# Mutating a nanobody against a Citrobacter DUF1330 protein

The target is a DUF1330 domain-containing protein from Citrobacter sp. C1, and the binder is a 114-residue nanobody.

Target sequence: MFKKNLLVVLTACTLIFTSAAPAHSVEVTSHAYVIANYDIKDPTIYQKYKDVAGPLVQKYNGKVTVFNESVKAKEGRPHSLFAIAEFPSIEYAERFYNSPEYTAVKKLRVASTDGWVIITKGN

Starting nanobody: QVQLVESGGGLVQAGGSLRLSCAASGSILRFNSVGWYRQAPGKQRELVAAIILEVIYTYADSVKGRFTLSRDNAKNTVYLQMNSLKPEDTAVYYCNVFGRRDYWGQGTQVTVSS

The predicted pose of the binder on its target:
């Protein structure tokens, strides 16, 4: 009688075979980055952009990891402000950038700055 | 300690209209953006409409021309007028204040029957 119950317990131990993908082949999704380098031409308009854009990054699952208004140039002629927002994947970064909220507030940045913004995958 | 109170949801036939209200307490709307988000079962929450920094109105493409966002500063209330409703507008609608603060209402159900 107990031997049949032990076999059932041993059969339950074979459930550990699914943890034989215990290092699950996790699809490695590279983080992505929205990277900005520009000069502020209108600080009043830019402040309005800044007050909304940071929270929007967070709402779209991103994090501002770099924000510096006066970078130290080592080579070339970068603009003075440098910012990086990190996202879980390129799809998240694009969802933020193309969102209705960001599309609206982006106009404030474009009107108040000269420079560039890119999206890139990380490693 | 309710800070955002949504109302105006319900059941409506396709082609009908509803008006959602979001009553905010105190100064919660000052220096912030306010909007309506919606979430249908099994879908991600999406923006419907927002007032950015009290002055910039933006809408999701799927609702442009049918939905109108407005506010009444005296009542500290934001409205979403929803016209020409479609079954795909069925969702829980949330009021959200974002910017320096991030507050959500409890949600109000909108159901559009065909």
């Amino acid at each position: 009688m107990f031997k049949k119950n032990l076999l059932v317990v041993l059969t339950a131990c074979t459930l550990i075979f699914t943890s034989a993908a215990p290092a699950h082949s996790v699809e490695v999704t590279s983080h992505a980055y929205v990277i900005a380098n520009y000069d502020i031409k209108d600080p009043t308009i830019y402040q309005k952009y800044k007050d909304v854009a940071g929270p929007l990054v967070q709402k779209y699952n991103g994090k501002v990891t770099v924000f510096n208004e006066s970078v130290k140039a080592k080579e070339g002629r970068p603009h003075s402000l440098f910012a990086i927002a990190e996202f879980p994947s390129i799809e998240y970064a694009e969802r933020f950038y193309n969102s209705p909220e960001y599309t609206a507030v982006k106009k404030l940045r474009v009107a108040s700055t000269d420079g560039w913004v890119i999206i890139t995958k990380g490693n | 300690q309710v800070q955002l109170v949504e109302s105006g949801g319900g059941l409506v036939q396709a082609g009908g209209s509803l008006r959602l209200s979001c009553a905010a307490s105190g100064s919660i709307l000052r220096f912030n953006s306010v909007g309506w988000y919606r979430q249908a079962p099994g879908k991600q929450r999406e923006l419907v409409a927002a007032i950015i920094l009290e002055v910039i109105y933006t809408y999701a493409d799927s609702v442009k021309g049918r939905f109108t966002l407005s506010r009444d500063n005296a009542k500290n209330t934001v409205y979403l007028q929803m016209n020409s409703l479609k079954p795909e507008d069925t969702a829980v609608y949330y009021c959200n204040v974002f910017g320096r603060r991030d507050y959500w209402g409890q949600g109000t159900q909108v159901t559009v029957s065909s």

The site lies on target helices and mixes nonpolar residues (V52, P55, L56, P100, A104, L108) with charged or polar ones (K48, D51, Q58, K59, E101). Nanobody numbering is sequential rather than by an antibody scheme. All structures and binding effects here come from computation, not experiment. Each round mutates the running best, initially the starting nanobody.

## Round 1: L53Y, G99D and R100P

Binder L53, in CDR2, packs against target K48 and V52. In CDR3, G99 grazes target D51 and P55, and R100 grazes D51. With L53Y, G99D and R100P, predicted binding deteriorates versus the running best. No reliable pose emerges. An aspartate near target D51 may be repelled, but the three effects cannot be separated.

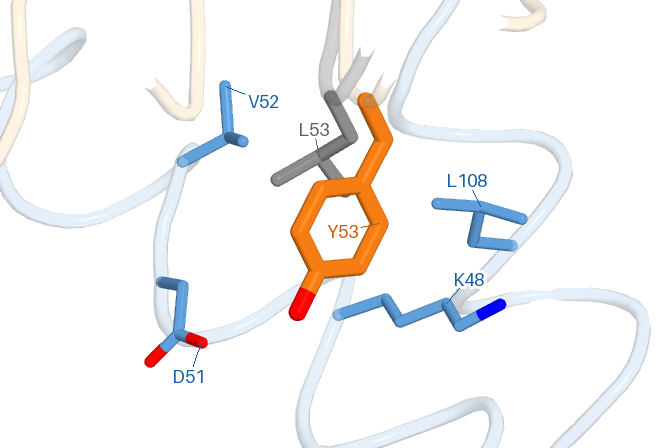
L53Y overlaid on the earlier pose near target K48, D51, V52 and L108, with the old side chain gray, the new one orange and target residues blue. Dashes in these pictures mark polar contacts in a single prediction; the discussion ignores those that don't recur across predictions.

## Round 2: F98L

F98L replaces a CDR3 ring that rests on target L56 and K59. Computed binding is weakened, and the variant has no dependable placement. In this background, the smaller leucine may leave too little nonpolar surface against the helix.

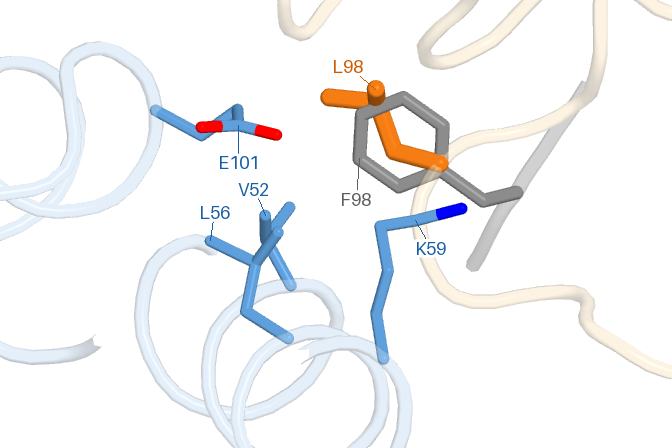
F98L overlaid on the earlier pose, with target V52, L56, K59 and E101.

## Round 3: R100Y

R100Y alters a CDR3 arginine that only brushes target D51. Predicted binding is down, with no trustworthy pose. So light a contact explains little, although the positive charge may help near D51.

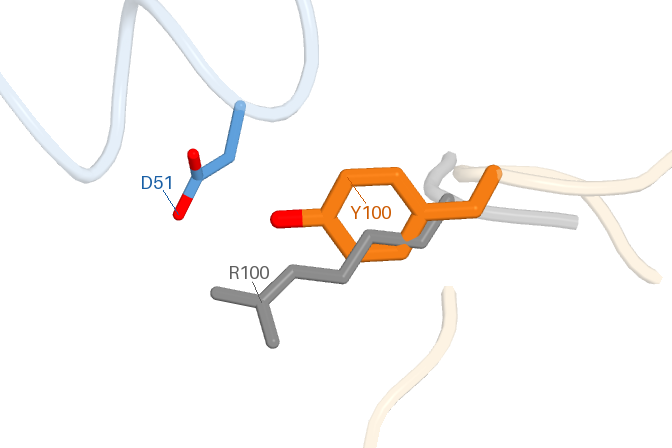
R100Y beside target D51.

## Round 4: G99F

G99F adds a ring where the binder's glycine skims target D51 and P55. The modelled consequence for complex formation is a loss, and the pose is uncertain. The loop may lack room for a side chain here.

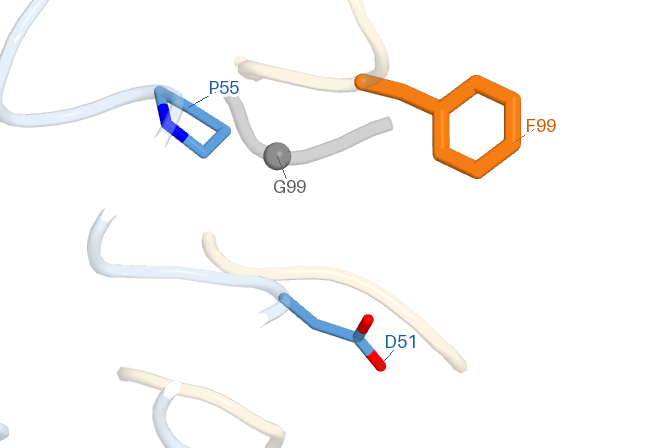
G99F overlaid on the earlier pose, with target D51 and P55.

## Round 5: G99A

G99A adds just a methyl group to the same glycine beside target D51 and P55. It is predicted to disfavor binding, again without a reliable pose. Since even alanine loses, CDR3 may need a backbone shape that glycine adopts most easily. The starting nanobody remains the running best.

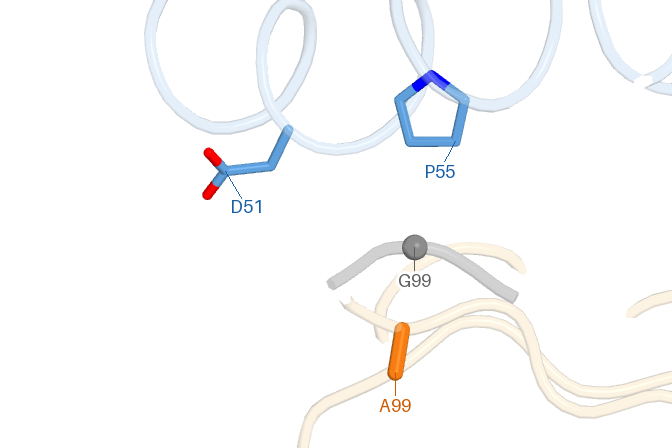
G99A overlaid on the earlier pose, with target D51 and P55.

## Round 6: N32V, S33M and D102E

In CDR1, N32 has no stable target contact and S33 grazes target V52. In CDR3, D102 brushes target K59. With N32V, S33M and D102E, predicted binding improves, and all three are carried forward.

Binder V32 now packs on target V52, M33 lies against K59 and E101, and E102 forms a salt bridge with K59. Binder F98 also reaches P55, while framework Y37 stops packing on E101. Added nonpolar contact and the longer reach of glutamate are plausible causes, but this round cannot apportion the credit.

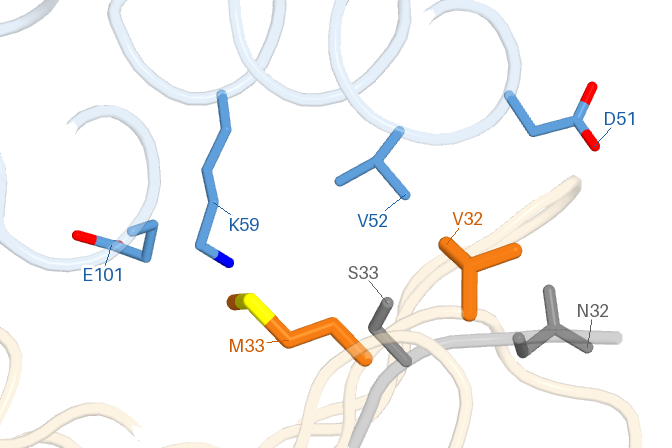
S33M and N32V with target D51, V52, K59 and E101.

## Round 7: I52L

I52L moves the branch point of a CDR2 side chain that packs on target V52, E101 and V105. Computed binding is greatly weakened, and no convincing pose is found. The two residues are isomers, so shape probably matters here more than hydrophobicity alone.

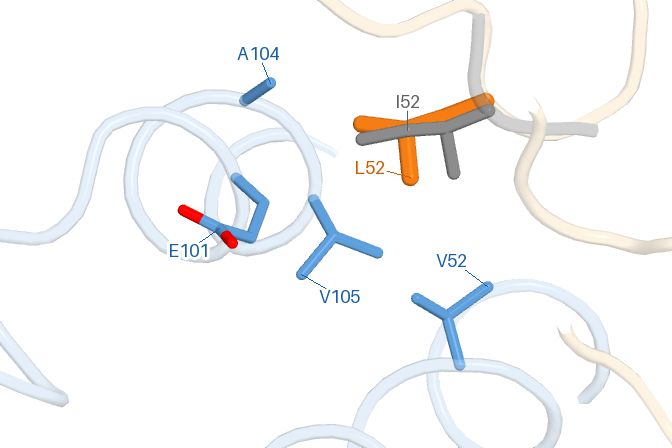
I52L with target V52, E101, A104 and V105.

## Round 8: T58H

T58H replaces a CDR2 threonine that hydrogen-bonds to the backbone of target P100 and packs on P100 and A104. Predicted binding is sharply down, with the placement unresolved. A histidine ring may be too bulky this close to the helix.

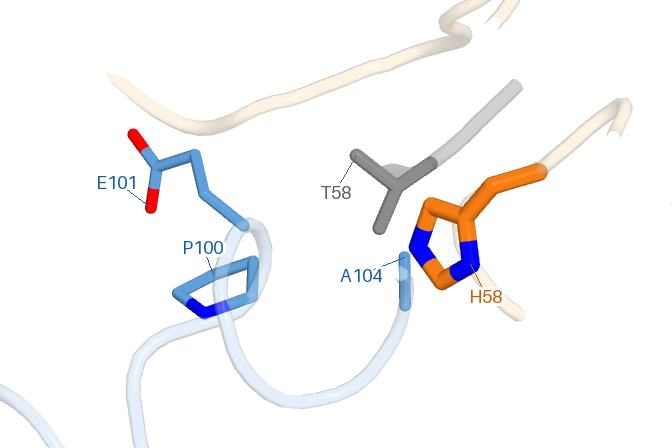
T58H with target P100, E101 and A104.

## Round 9: F98R

F98R puts a charge where the binder's ring covers target P55, L56 and K59. The modelled consequence is a large loss, with no reliable pose. Arginine likely suits neither the nonpolar patch nor the positive K59.

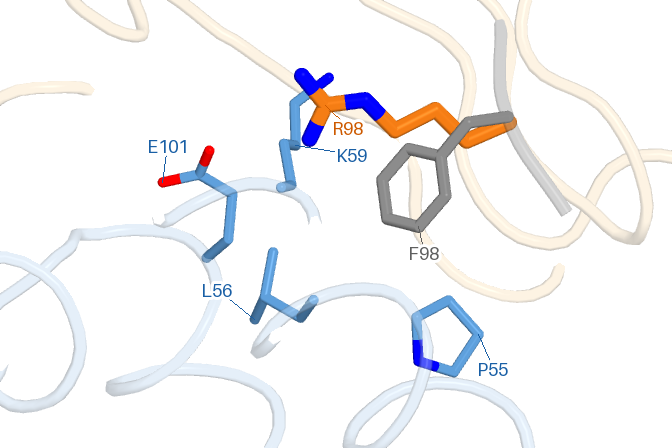
F98R overlaid on the earlier pose, with target P55, L56, K59 and E101.

## Round 10: I52M

I52M substitutes an unbranched chain for the CDR2 isoleucine against target V52, E101 and V105. It is predicted to favor binding and joins the running best.

M52 touches the same residues, but contacts shift elsewhere. Binder V32 moves from target V52 to P55, M33 trades E101 for L56, and F98 leaves L56. The contacts offer no clear explanation, though flexible methionine may fit a space that leucine's fork cannot.

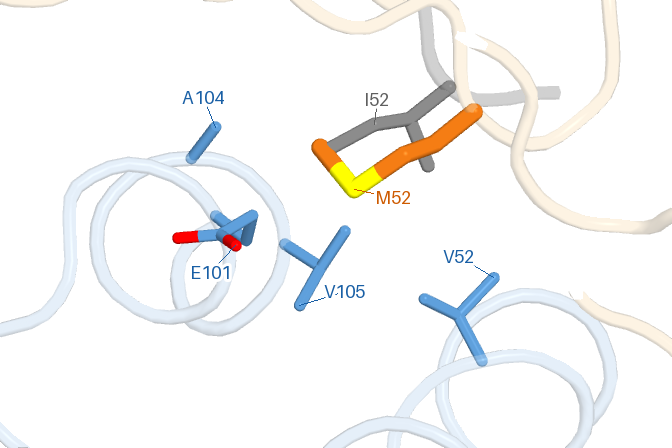
I52M with target V52, E101, A104 and V105.

## Round 11: N96G, F98H and E102L

These CDR3 mutations all involve target K59. Binder N96 hydrogen-bonds to it, E102 forms a salt bridge with it, and F98 packs on it alongside P55 and Q58. Predicted binding deteriorates severely, and the pose is uncertain. Removing two polar partners of K59 while making position 98 more polar is a likely cause, though no single mutation can be blamed.

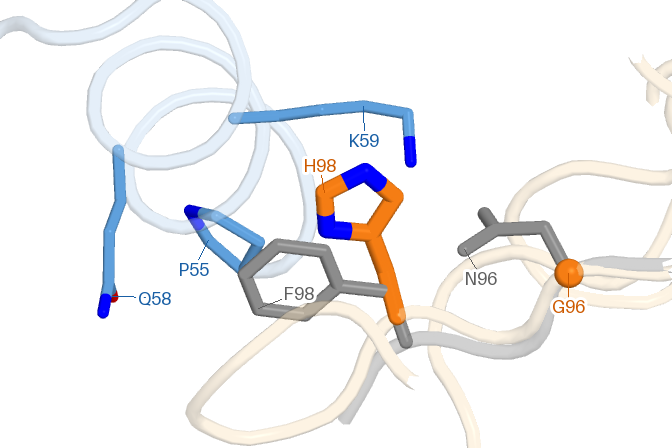
F98H and N96G overlaid on the earlier pose, with target P55, Q58 and K59.

## Round 12: F98L

F98L is now tested with V32, M33, M52 and E102 present, where the binder's ring lies on target P55, Q58 and K59. Computed binding is improved, and the mutation is kept.

L98 packs on target P55, L56 and K59. Binder V32 regains V52, M33 regains E101 and E102 adds packing on K59, although T58 loses its backbone hydrogen bond. The same mutation lost in round 2, so its value depends on context. With M33 now sharing this patch, leucine may fit better than a ring.

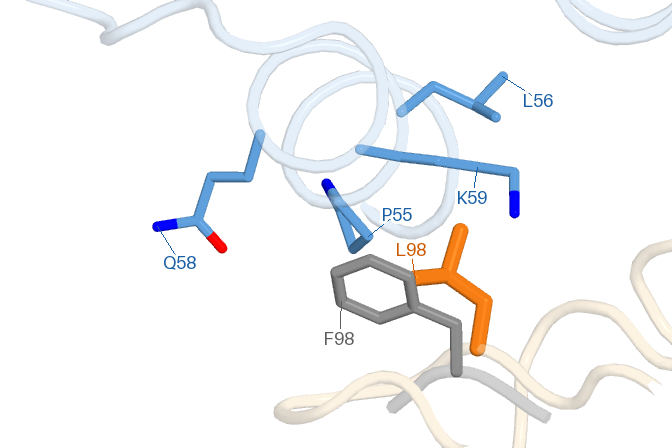
F98L with target P55, L56, Q58 and K59.

## Round 13: N96K, R100A and E102K

In CDR3, N96 and E102 hold target K59 through a hydrogen bond and a salt bridge, while R100 grazes Q58. For N96K, R100A and E102K together, predicted binding is far down, with no dependable pose. Two new lysines beside K59 would probably repel it, though their effects are not separated from that of R100A.

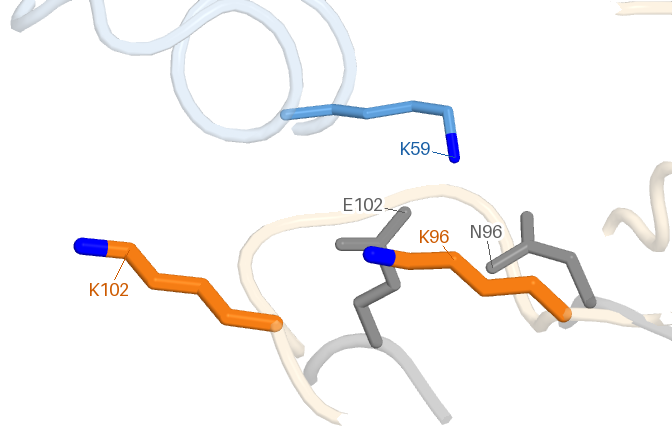
E102K and N96K overlaid on the earlier pose, with target K59.

## Round 14: G99F

G99F is retested in the current CDR3, where the glycine only skims target P55. The modelled consequence is a large loss, and the binder is not reliably placed. This agrees with the earlier suggestion that the loop needs glycine for its shape.

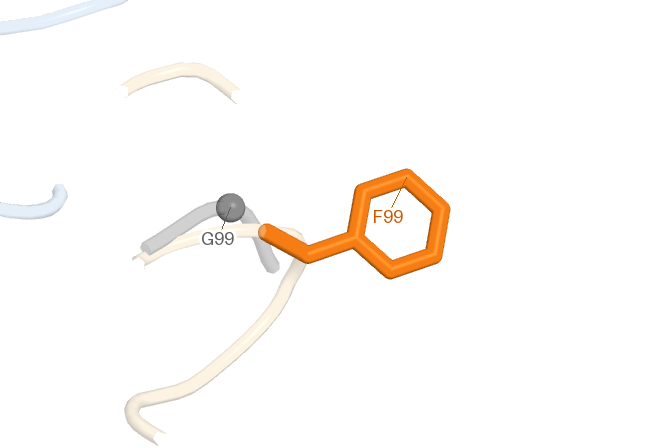
G99F overlaid on the earlier pose, with no target residue near enough to draw.

## Round 15: V32N

V32N restores the original CDR1 asparagine in place of a valine that packs on target V52. It is predicted to strongly disfavor binding.

N32 hydrogen-bonds to the backbone of target D51, and binder Q44 gains a hydrogen bond to target R95. However, binder Y37 loses its hydrogen bond to K59, L98 leaves K59 and M52 leaves V52. This isolated reversal shows that valine matters in the current design, probably because its nonpolar contact helps seat the other loops.

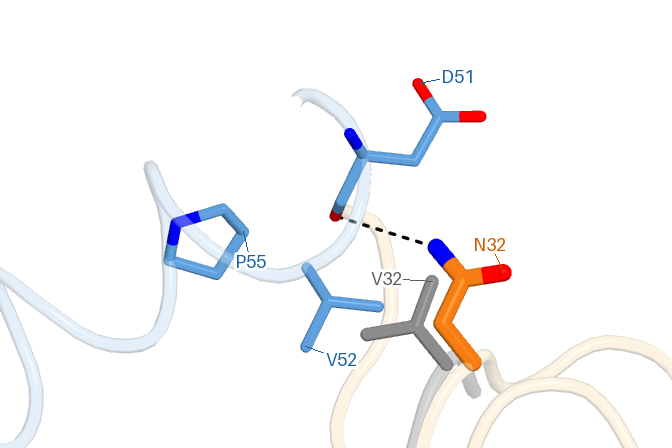
V32N with target D51, V52 and P55.

## Round 16: T58I, L98S and G99Q

Binder T58 in CDR2 packs on target A104. In CDR3, L98 covers P55, L56 and K59, and G99 grazes P55. With T58I, L98S and G99Q, predicted binding deteriorates steeply.

I58 packs on target E101, S98 hydrogen-bonds to K59, and Q99 still only grazes P55. Binder Q44 again bonds to target R95, while M33 leaves L56 and M52 leaves V52. As in round 15, new hydrogen bonds apparently fail to compensate for lost packing, and replacing the glycine may add to the cost.

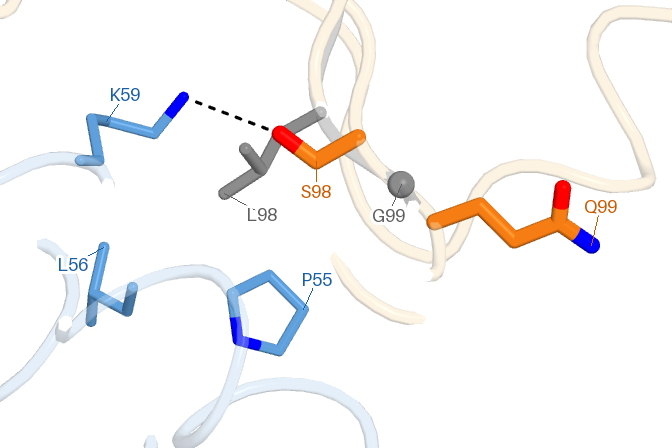
L98S and G99Q with target P55, L56 and K59.

## Round 17: M33L, M52L and L98R

Binder M33 packs on target L56, K59 and E101, M52 on V52 and E101, and L98 on P55, L56 and K59. With M33L, M52L and L98R, computed binding is greatly weakened, and no credible pose appears. Leucine at 52 and arginine at 98 each lost alone earlier, so M33L cannot be judged.

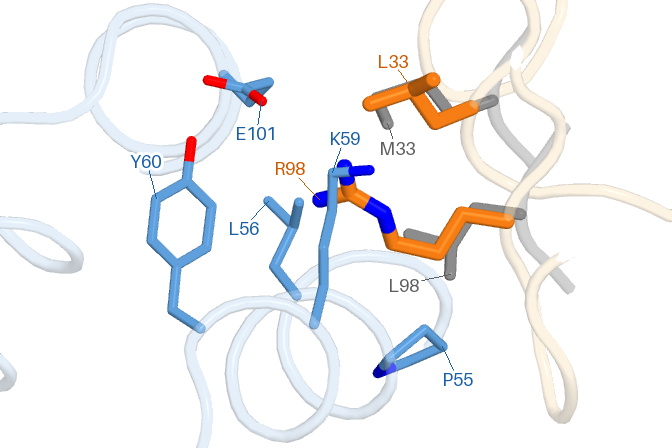
L98R and M33L overlaid on the earlier pose, with target P55, L56, K59, Y60 and E101.

## The overall best design

The best design comes from round 12 and carries N32V, S33M, I52M, F98L and D102E. Its predicted binding is far better than that of the start, and its interface is modelled with confidence.

Final nanobody: QVQLVESGGGLVQAGGSLRLSCAASGSILRFVMVGWYRQAPGKQRELVAAIMLEVIYTYADSVKGRFTLSRDNAKNTVYLQMNSLKPEDTAVYYCNVLGRREYWGQGTQVTVSS

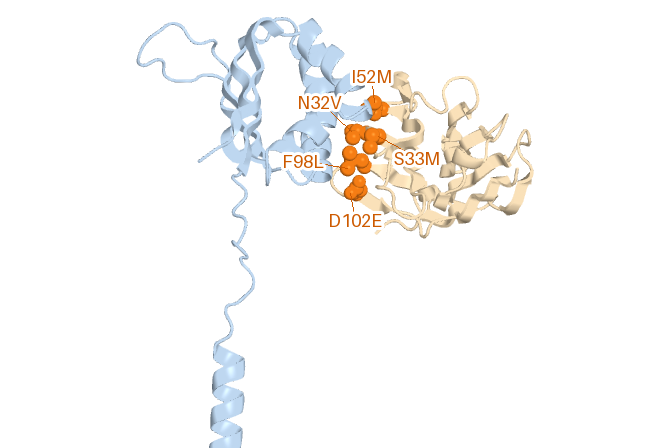
The final complex, with the target pale blue, the binder pale orange and the side chains that differ from the start as orange spheres.

## What this target wants from a binder

The predictions favor nonpolar cover over target V52, P55 and L56. The binder supplies it with valine at 32, methionine at 33 and 52, and leucine at 98, which beats phenylalanine only after the earlier gains.

They also favor acidic or hydrogen-bonding partners for target K59: binder E102, N96 and Y37, the last of which also bonds to E101. Binder L47 on target P100 and E101, L53 on K48 and V52, I56 on L108 and a small T58 on A104 complete the interface. Of the residues around K59, none of those three polar partners is tested alone, and neither are L47, L53, I56 or M33.

The predictions argue against positive charge near target K59, leucine at binder position 52, histidine at 58, replacing G99 or R100, and trading nonpolar packing for hydrogen bonds.